Side-chain replacements in a nanobody against beta-phosphoglucomutase

The starting design was a nanobody (VHH) of 116 residues, modelled against a patch of strand, loop and helix near the C-terminus of a bacterial beta-phosphoglucomutase. All structures and binding effects described here were computed, not measured.

Target sequence: MSNSIFRTDIQKLFPELPIEGAIFDLDGVLTDTSELHYLAWKKLADEEMIDFSRKDNEALRGIPRRESLLLILKNKEVSEIQIQEMMARKNKNYVESISTLTSKDLLPGAQKLLESFKNGGIKIALGSASKNARSVINNLGIAHFFDAVADGESVVHQKPAPDLFLYAAKRIGVQPSKCVVFEDAAAGIDAAQAAGMWAIGIGPQTRFSTAHIICKNLRGLTLKKISFLLTRVSGT

Starting nanobody: QLQLVESGGGLVQAGGSMRLSCAASGTFSVYSMGWHRQAPGKQRELVAKILEDIGGYDDSVKGRFTISRDNTKNTVYLQMNSLKVEDTAVYYCAAQLSPNSPRLYWGQGTQVTVSS

Predicted starting complex, target first:
């Protein structure tokens, strides 16, 4: 239960809060699963006797799973059946690795921000393209914060289409104009804007030229700071 | 008493860039600083504001403008890129001294004119 004094102080500063809902992307915002993806690919590569280094993994940035596998295979010719089996095996390796996640794998500031929103009465949703999102937030120990989860199975059209975030907002019962999206990718910021939502980019300014707020990370972010940054104040 | 002094305004062609600065006088601890603008016949509107090292931007300028702050000098900057004729306005620096008060202290303003 929120402290009644705390809510009164917020109401004095923000008689009408600019947001009523928060939608979080998972990867690069709440946790960093890129290492788990690398280790899953590395395990597959080792089993297939293919050299695969972290440097090689850098070339996979932004590359879909099938195309990533083709890059790992280089000139090695494999059948379509082998390709499907290898992709399934990589996914199995990744799913197994997410079982090892704990709250220690939360990115700095993630838990405190979620707590700040919860204590302030803000509805919270997950908006992730991953089909494994629910397992990840369970293992991170943060599932209890979320009033709704929109994952890779929730919608047909992926980011930069707004569909995932619109679905999330509907599930938490909040109008898009009262939602804020946390994203580390340009496609996700585009999706939030297409949905008519506030957009906070996590990362360098050059990645998110259209975000309403740009932060290096979640450290020190609170409902109060975000509400301050989003509130428009007439100059008269 | 707190005084805010803007500089850097002037005439620039559309598509160009300009950097505004605003210095707060004295040794005051300033909670946040920002930029507002007022075009002829319009109300003053928020352009950007900064809290610590976190900048927030109005829809009309996001992606084009960058706010930054030098905490050692209580100075805020507005880097304006890809300027449009619609950006023509008097730009005012604003400061808020305390998180517990919405009161803003204002500079005198500096004219920015963007010609086609």
């Amino acid at each position: 239960m929120s402290n009644s004094i705390f809510r009164t102080d917020i109401q004095k500063l923000f008689p009408e809060l600019p947001i009523e809902g928060a939608i979080f992307d998972l990867d690069g915002v709440l946790t960093d699963t890129s290492e788990l993806h690398y280790l899953a690919w590395k395990k597959l590569a080792d089993e297939e006797m293919i050299d695969f280094s972290r440097k090689d993994n850098e070339a996979l940035r932004g590359i879909p799973r099938r195309e990533s596998l083709l890059l790992i295979l280089k000139n090695k010719e494999v059948s379509e059946i082998q390709i499907q089996e290898m992709m399934a095996r990589k996914n199995k390796n990744y799913v197994e690795s997410i079982s090892t996640l704990t709250s220690k794998d939360l990115l700095p500031g993630a838990q405190k921000l979620l707590e700040s929103f919860k204590n302030g009465g803000i509805k919270i949703a997950l908006g992730s393209a991953s089909k494994n999102a629910r397992s990840v937030i369970n293992n991170l120990g943060i599932a209890h914060f979320f009033d709704a989860v929109a994952d890779g199975e929730s919608v047909v059209h992926q980011k930069p289409a707004p569909d995932l975030f619109l679905y999330a907002a509907k599930r938490i019962g909040v109008q898009p104009s009262k939602c804020v999206v946390f994203e580390d990718a340009a496609a996700g910021i585009d999706a939030a804007q297409a949905a008519g939502m506030w957009a906070i980019g996590i990362g360098p300014q050059t990645r998110f030229s259209t975000a309403h707020i740009i932060c290096k990370n979640l450290r020190g972010l609170t409902l109060k700071k975000i509400s301050f940054l989003l509130t428009r104040v007439s100059g008269t | 008493q707190l005084q805010l002094v803007e500089s850097g305004g002037g005439l620039v062609q559309a598509g160009g860039s300009m950097r505004l600065s605003c210095a707060a006088s004295g040794t005051f601890s300033v909670y946040s600083m920002g930029w507002h603008r007022q075009a002829p016949g319009k109300q003053r509107e928020l352009v950007a504001k900064i809290l610590e090292d976190i900048g927030g931007y109005d829809d009309s300028v996001k992606g084009r403008f960058t706010i930054s702050r030098d905490n050692t000098k209580n100075t805020v900057y507005l880097q304006m890129n890809s300027l449009k004729v619609e950006d023509t306005a008097v730009y005012y620096c604003a400061a808020q001294l305390s998180p517990n008060s919405p009161r803003l202290y204002w500079g005198q303003g500096t004219q920015v004119t963007v010609s086609s």

Numbering runs sequentially along each chain and follows no antibody scheme. The binder's CDR2 made much of the interface. Its Tyr57 paired backbone to backbone with target His212, Ile54 lay against target Cys215 and Leu229, and Lys49 hydrogen-bonded to the backbone of target Phe228 and Thr231. Binder Glu52 and Asp58 formed salt bridges with target Lys225 and Arg232, respectively. Binder Tyr31, Ser32, Lys49, Leu51 and Gln96 gathered around target Phe228, while the framework reached target Gln205, Ser209, Thr210 and His212. Each candidate was made from, and compared with, the best design so far, called the parent.

The first candidate carried Gly55Thr in CDR2, where the glycine only grazed target His212, Ile213, Ile214 and Leu229. The predicted effect on affinity was detrimental, and the parent was kept. The variant could not be placed reliably on the target, so no contacts explained the loss.

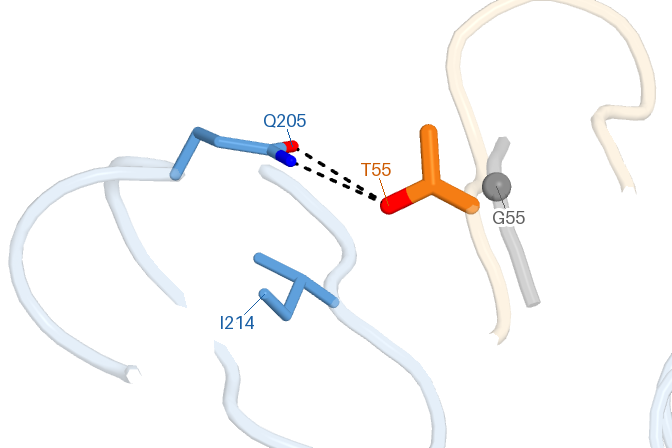
Gly55Thr beside target Gln205 and Ile214, with the old residue gray, the new one orange and target residues blue, as in all the close-ups. Throughout, dashed lines are the polar contacts of just the one model drawn; the text goes by what most predictions agree on, which may be fewer bonds.

Tyr57Lys replaced the residue whose backbone bonded to target His212. Modelled with the target, the variant seemed a weaker binder and was set aside. Its position was uncertain. Lysine can make the same backbone bond, so the loss may have reflected the missing ring or the added charge.

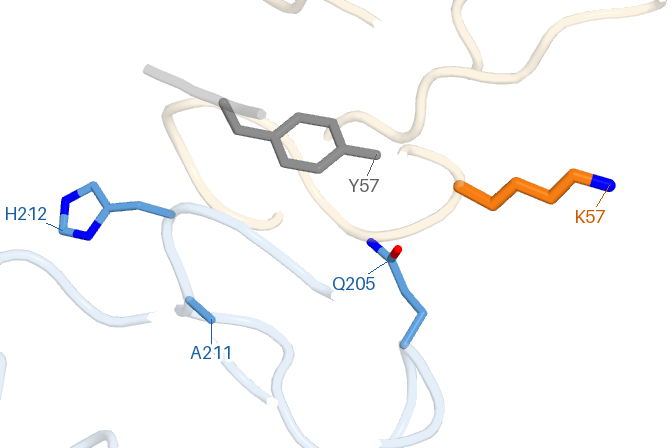
Tyr57Lys laid onto the parent's pose, with target Gln205, Ala211 and His212.

Asn100Gln and Leu104Tyr were made together in CDR3. The asparagine brushed target Leu13, and the leucine had no lasting contact. The pair pushed predicted binding downward and was dropped. Both side chains grew, but without a dependable model of the complex neither could be singled out.

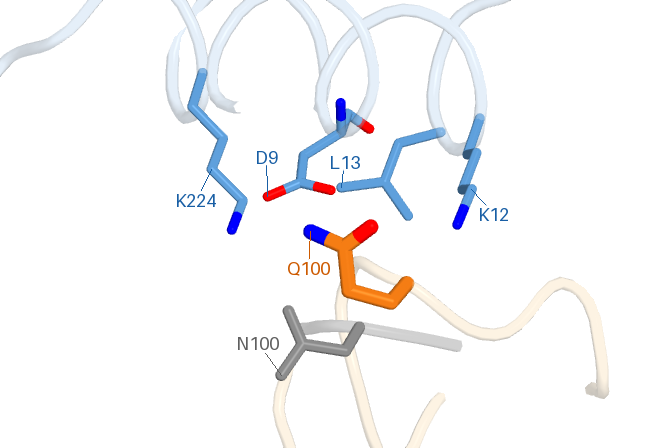
Asn100Gln laid onto the parent's pose, with target Asp9, Lys12, Leu13 and Lys224.

Ile54Ser changed the CDR2 side chain that rested on target Cys215 and Leu229. Computed affinity stood below that of the parent, which was retained. No clear binding geometry emerged, although a small, polar serine would plausibly cover this nonpolar patch less well than isoleucine.

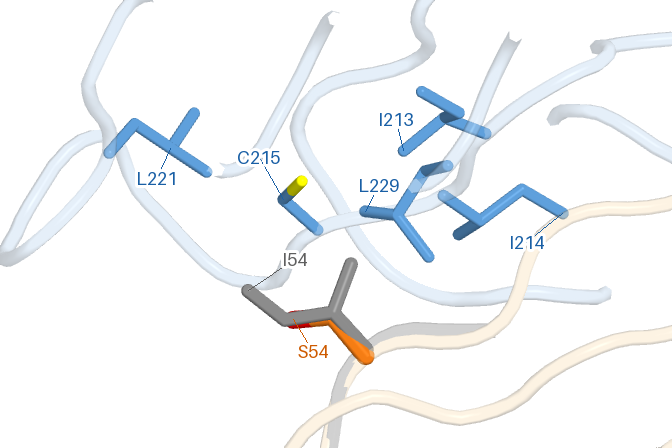
Ile54Ser laid onto the parent's pose, with target Ile213, Ile214, Cys215, Leu221 and Leu229.

Leu104Glu put a negative charge at a CDR3 position that had no steady partner on the target. The expected effect on affinity was detrimental, so leucine stayed. The complex was poorly defined, and the parent's contacts offered no explanation.

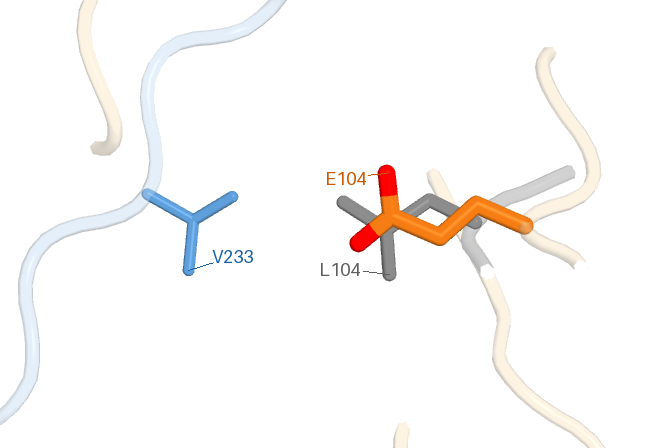
Leu104Glu laid onto the parent's pose, near target Val233.

Tyr57Asn and Asp58Trp altered neighbours in CDR2, the first bonded through its backbone to target His212 and the second paired with target Arg232. In the model this variant appeared to bind more weakly, and it was not kept. Its placement was unreliable. Tryptophan cannot form the aspartate's salt bridge, but removal of the tyrosine ring might equally have contributed.

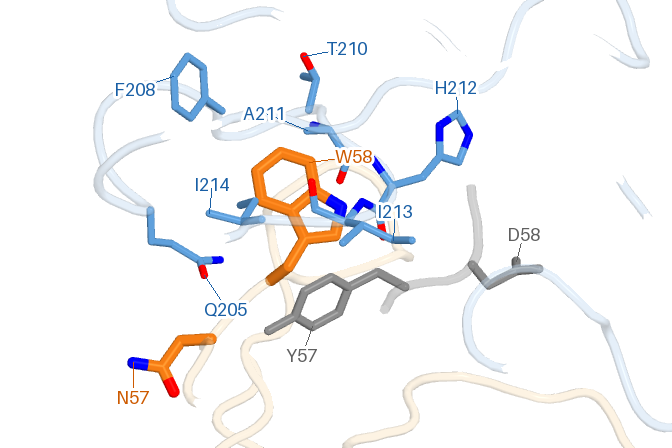
Tyr57Asn and Asp58Trp laid onto the parent's pose, with target residues including Gln205, Phe208, His212 and Ile214.

The next candidate combined Gly56Ala in CDR2 with Asn100Asp in CDR3. The glycine lightly touched target His212, Ile213 and Leu229, as the asparagine did target Leu13. Together the replacements pushed predicted binding sharply upward, and the candidate became the parent. Ala56 packed against target Leu229, and Asp100 formed a salt bridge with target Lys224. The added methyl group may have filled a small gap and restrained a flexible backbone, while the carboxylate met a complementary charge. The gain could not be divided between them.

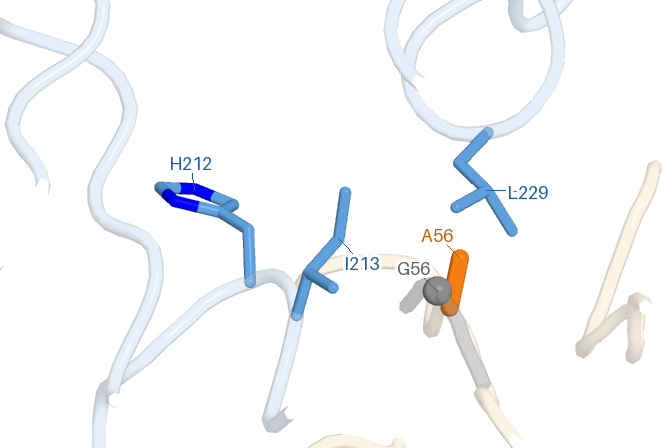
Gly56Ala with target His212, Ile213 and Leu229.

Gly55Thr was then made in this parent, where the glycine still skimmed target His212, Ile213 and Ile214. Predicted affinity stood above that of the parent, and the replacement was carried forward. Thr55 paired its backbone with that of target Ile214 and hydrogen-bonded to target Gln205, which also gained a bond from binder Tyr57. Threonine favors an extended backbone and carries a hydroxyl, which probably suited a site beside both a strand and an amide. Since the same replacement had fared worse in the starting design, its benefit apparently depended on Ala56, Asp100 or both.

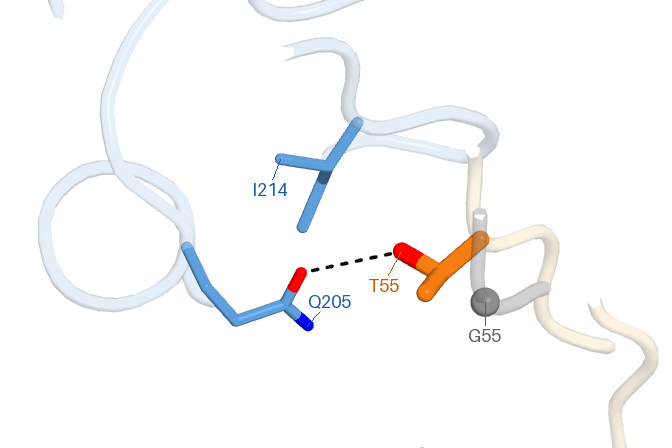
Gly55Thr with target Gln205 and Ile214.

Tyr57Phe removed the hydroxyl from a residue now bonded to target Gln205 as well as to the backbone of target His212. The computed effect on affinity was detrimental, and tyrosine was retained. Phe57 kept the backbone bond and lay against target Gln205, but neither it nor binder Thr55 hydrogen-bonded to that glutamine. The hydroxyl therefore seemed to support a small polar network.

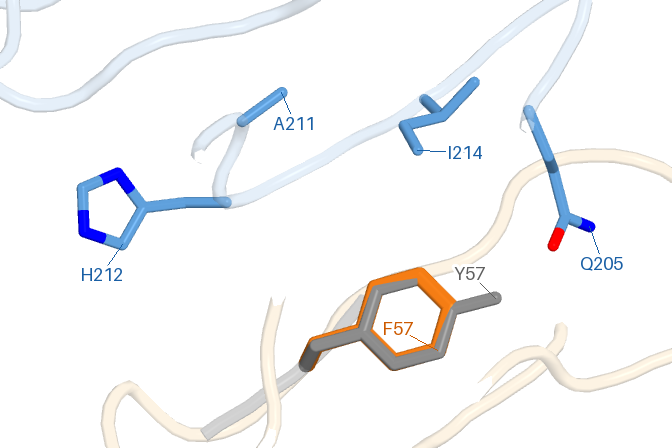
Tyr57Phe with target Gln205, Ala211, His212 and Ile214.

Ala56Phe enlarged the side chain that sat against target Leu229. The modelled variant seemed a far weaker binder and was discarded. The ring reached target His212, Ile213, Leu229 and Leu230, and binder Lys62 gained a hydrogen bond to target Gln193. However, binder Tyr31 lost its packing with target Phe228, as did binder Thr66 with target Gln205. Making room for the ring probably disturbed the fit elsewhere.

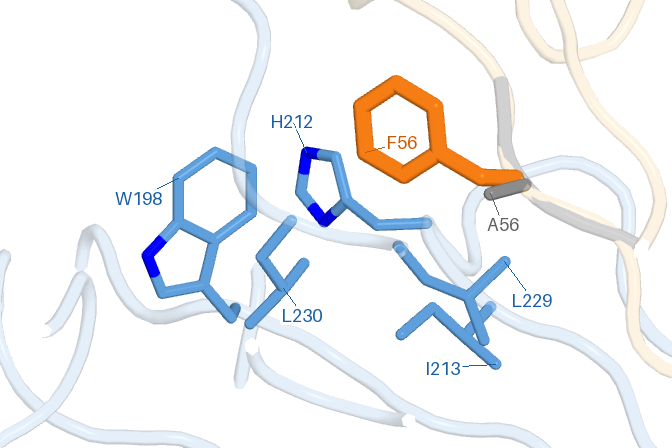
Ala56Phe with target Trp198, His212, Ile213, Leu229 and Leu230.

Thr55Gly was paired with Pro102Ser. The threonine bonded to target Gln205 and Ile214, whereas the CDR3 proline made no persistent contact. The pair moved expected binding downward, leaving the parent in place. Gly55 only grazed the target, binder Tyr57 lost its bond to target Gln205, and Ser102 found no partner. Loss of the threonine's network was the likelier cause, though an effect of serine on the loop could not be excluded.

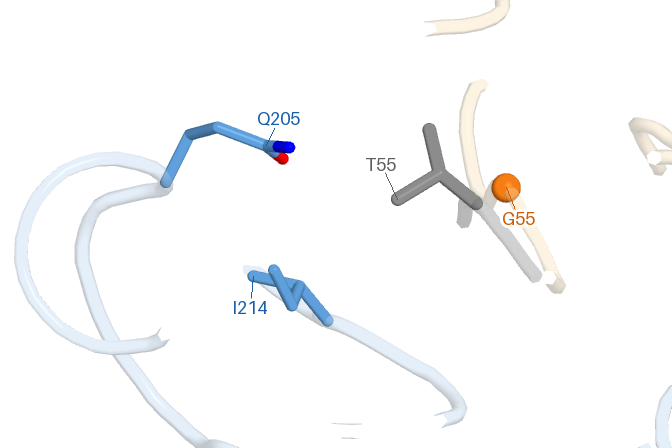
Thr55Gly with target Gln205 and Ile214.

Ala56Tyr exchanged the methyl group on target Leu229 for a phenolic side chain. Computed affinity stood far below that of the parent, and alanine stayed. Tyr56 touched the same target residues as Phe56 had, and this time binder Leu51 came away from target Phe228. The two aromatic replacements together suggested that bulk was the difficulty, however much local contact it added.

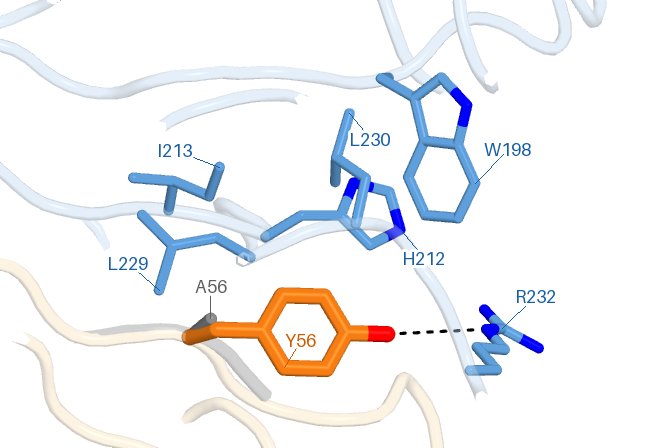
Ala56Tyr with target Trp198, His212, Ile213, Leu229, Leu230 and Arg232.

Pro99Leu changed a CDR3 residue with no steady hold on the target. The predicted effect on affinity was beneficial, and this candidate became the parent. Leu99 settled against target Leu13, Phe14, Lys224 and Phe228. Binder Leu46 and Leu104 also came to rest on target Arg232 and Ser234, respectively, while binder Asp100 lost its salt bridge to target Lys224. Covering a largely nonpolar patch probably outweighed the lost charge pair.

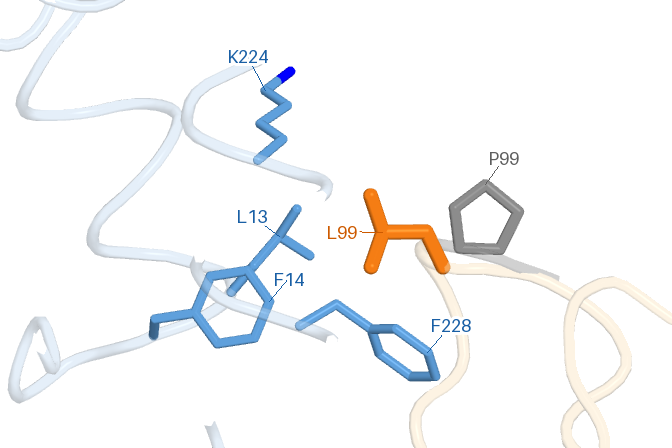
Pro99Leu with target Leu13, Phe14, Lys224 and Phe228.

Thr55Ile and Asp100Ser came together. The threonine bonded to target Gln205 and Ile214, and the aspartate by now only brushed target Leu13. Modelled in complex, the variant appeared a much weaker binder and was not adopted. Ile55 kept the backbone bond but merely leaned on target Gln205, and Ser100 grazed target Leu13 and Lys224. The nanobody shifted, losing the packing of its Tyr31, Leu46 and Thr66. Isoleucine is branched like threonine but lacks the hydroxyl, a plausible cause, although neither replacement was tested alone.

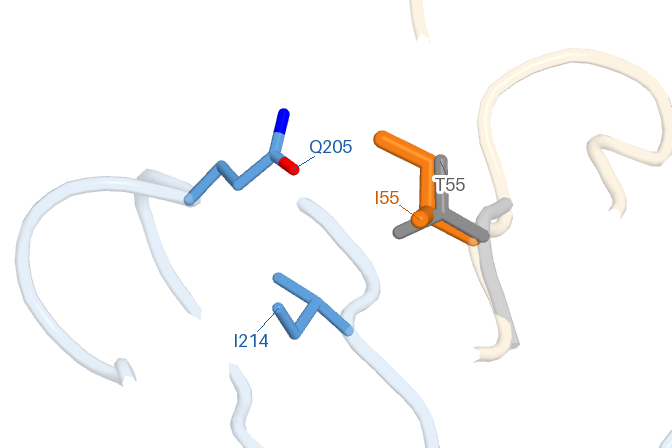
Thr55Ile with target Gln205 and Ile214.

Leu51Trp and Tyr57Ser both fell in CDR2. The leucine lay against target Lys225, while the tyrosine packed against and bonded to target Gln205 and paired with the backbone of target His212. These replacements drove predicted binding steeply downward, and the parent was kept. No trustworthy complex was obtained, so crowding by tryptophan and loss of the tyrosine's reach remained only possible explanations.

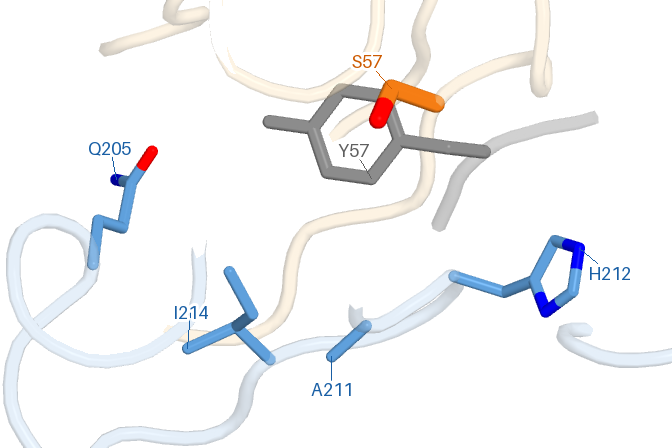
Tyr57Ser laid onto the parent's pose, with target Gln205, Ala211, His212 and Ile214.

The best design of the series carried Gly55Thr, Gly56Ala, Pro99Leu and Asn100Asp. It was predicted to bind far better than the starting design, and its interface was modelled with confidence.

Final nanobody: QLQLVESGGGLVQAGGSMRLSCAASGTFSVYSMGWHRQAPGKQRELVAKILEDITAYDDSVKGRFTISRDNTKNTVYLQMNSLKVEDTAVYYCAAQLSLDSPRLYWGQGTQVTVSS

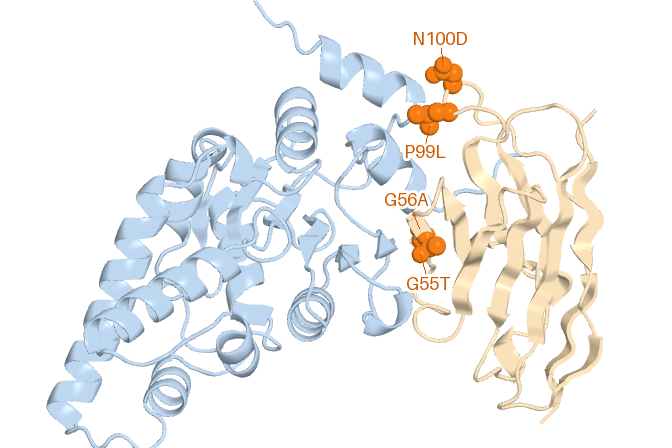
The whole final complex, with the target pale blue, the binder pale orange and the side chains that differ from the start as orange spheres.

Against this target, the predictions favored a CDR2 that paired its backbone with target His212 and Ile214. Within it they favored a small alanine at binder position 56, against target Leu229, flanked by Thr55 and Tyr57, whose hydroxyls could engage target Gln205. The threonine helped only once Ala56 and Asp100 were present. Nonpolar side chains were preferred at binder position 54, over target Cys215 and Leu229, and at position 99, among target Leu13, Phe14 and Phe228. Binder Tyr31, Ser32 and Lys49 around target Phe228, and the acidic Glu52 and Asp58 opposite target Lys225 and Arg232, persisted in the final interface, though none was varied alone.

The predictions disfavored aromatic bulk at binder position 56, serine at 54, glutamate at 104 and every candidate that gave up Tyr57. Added contact was expected to pay only where the surrounding interface could accommodate it.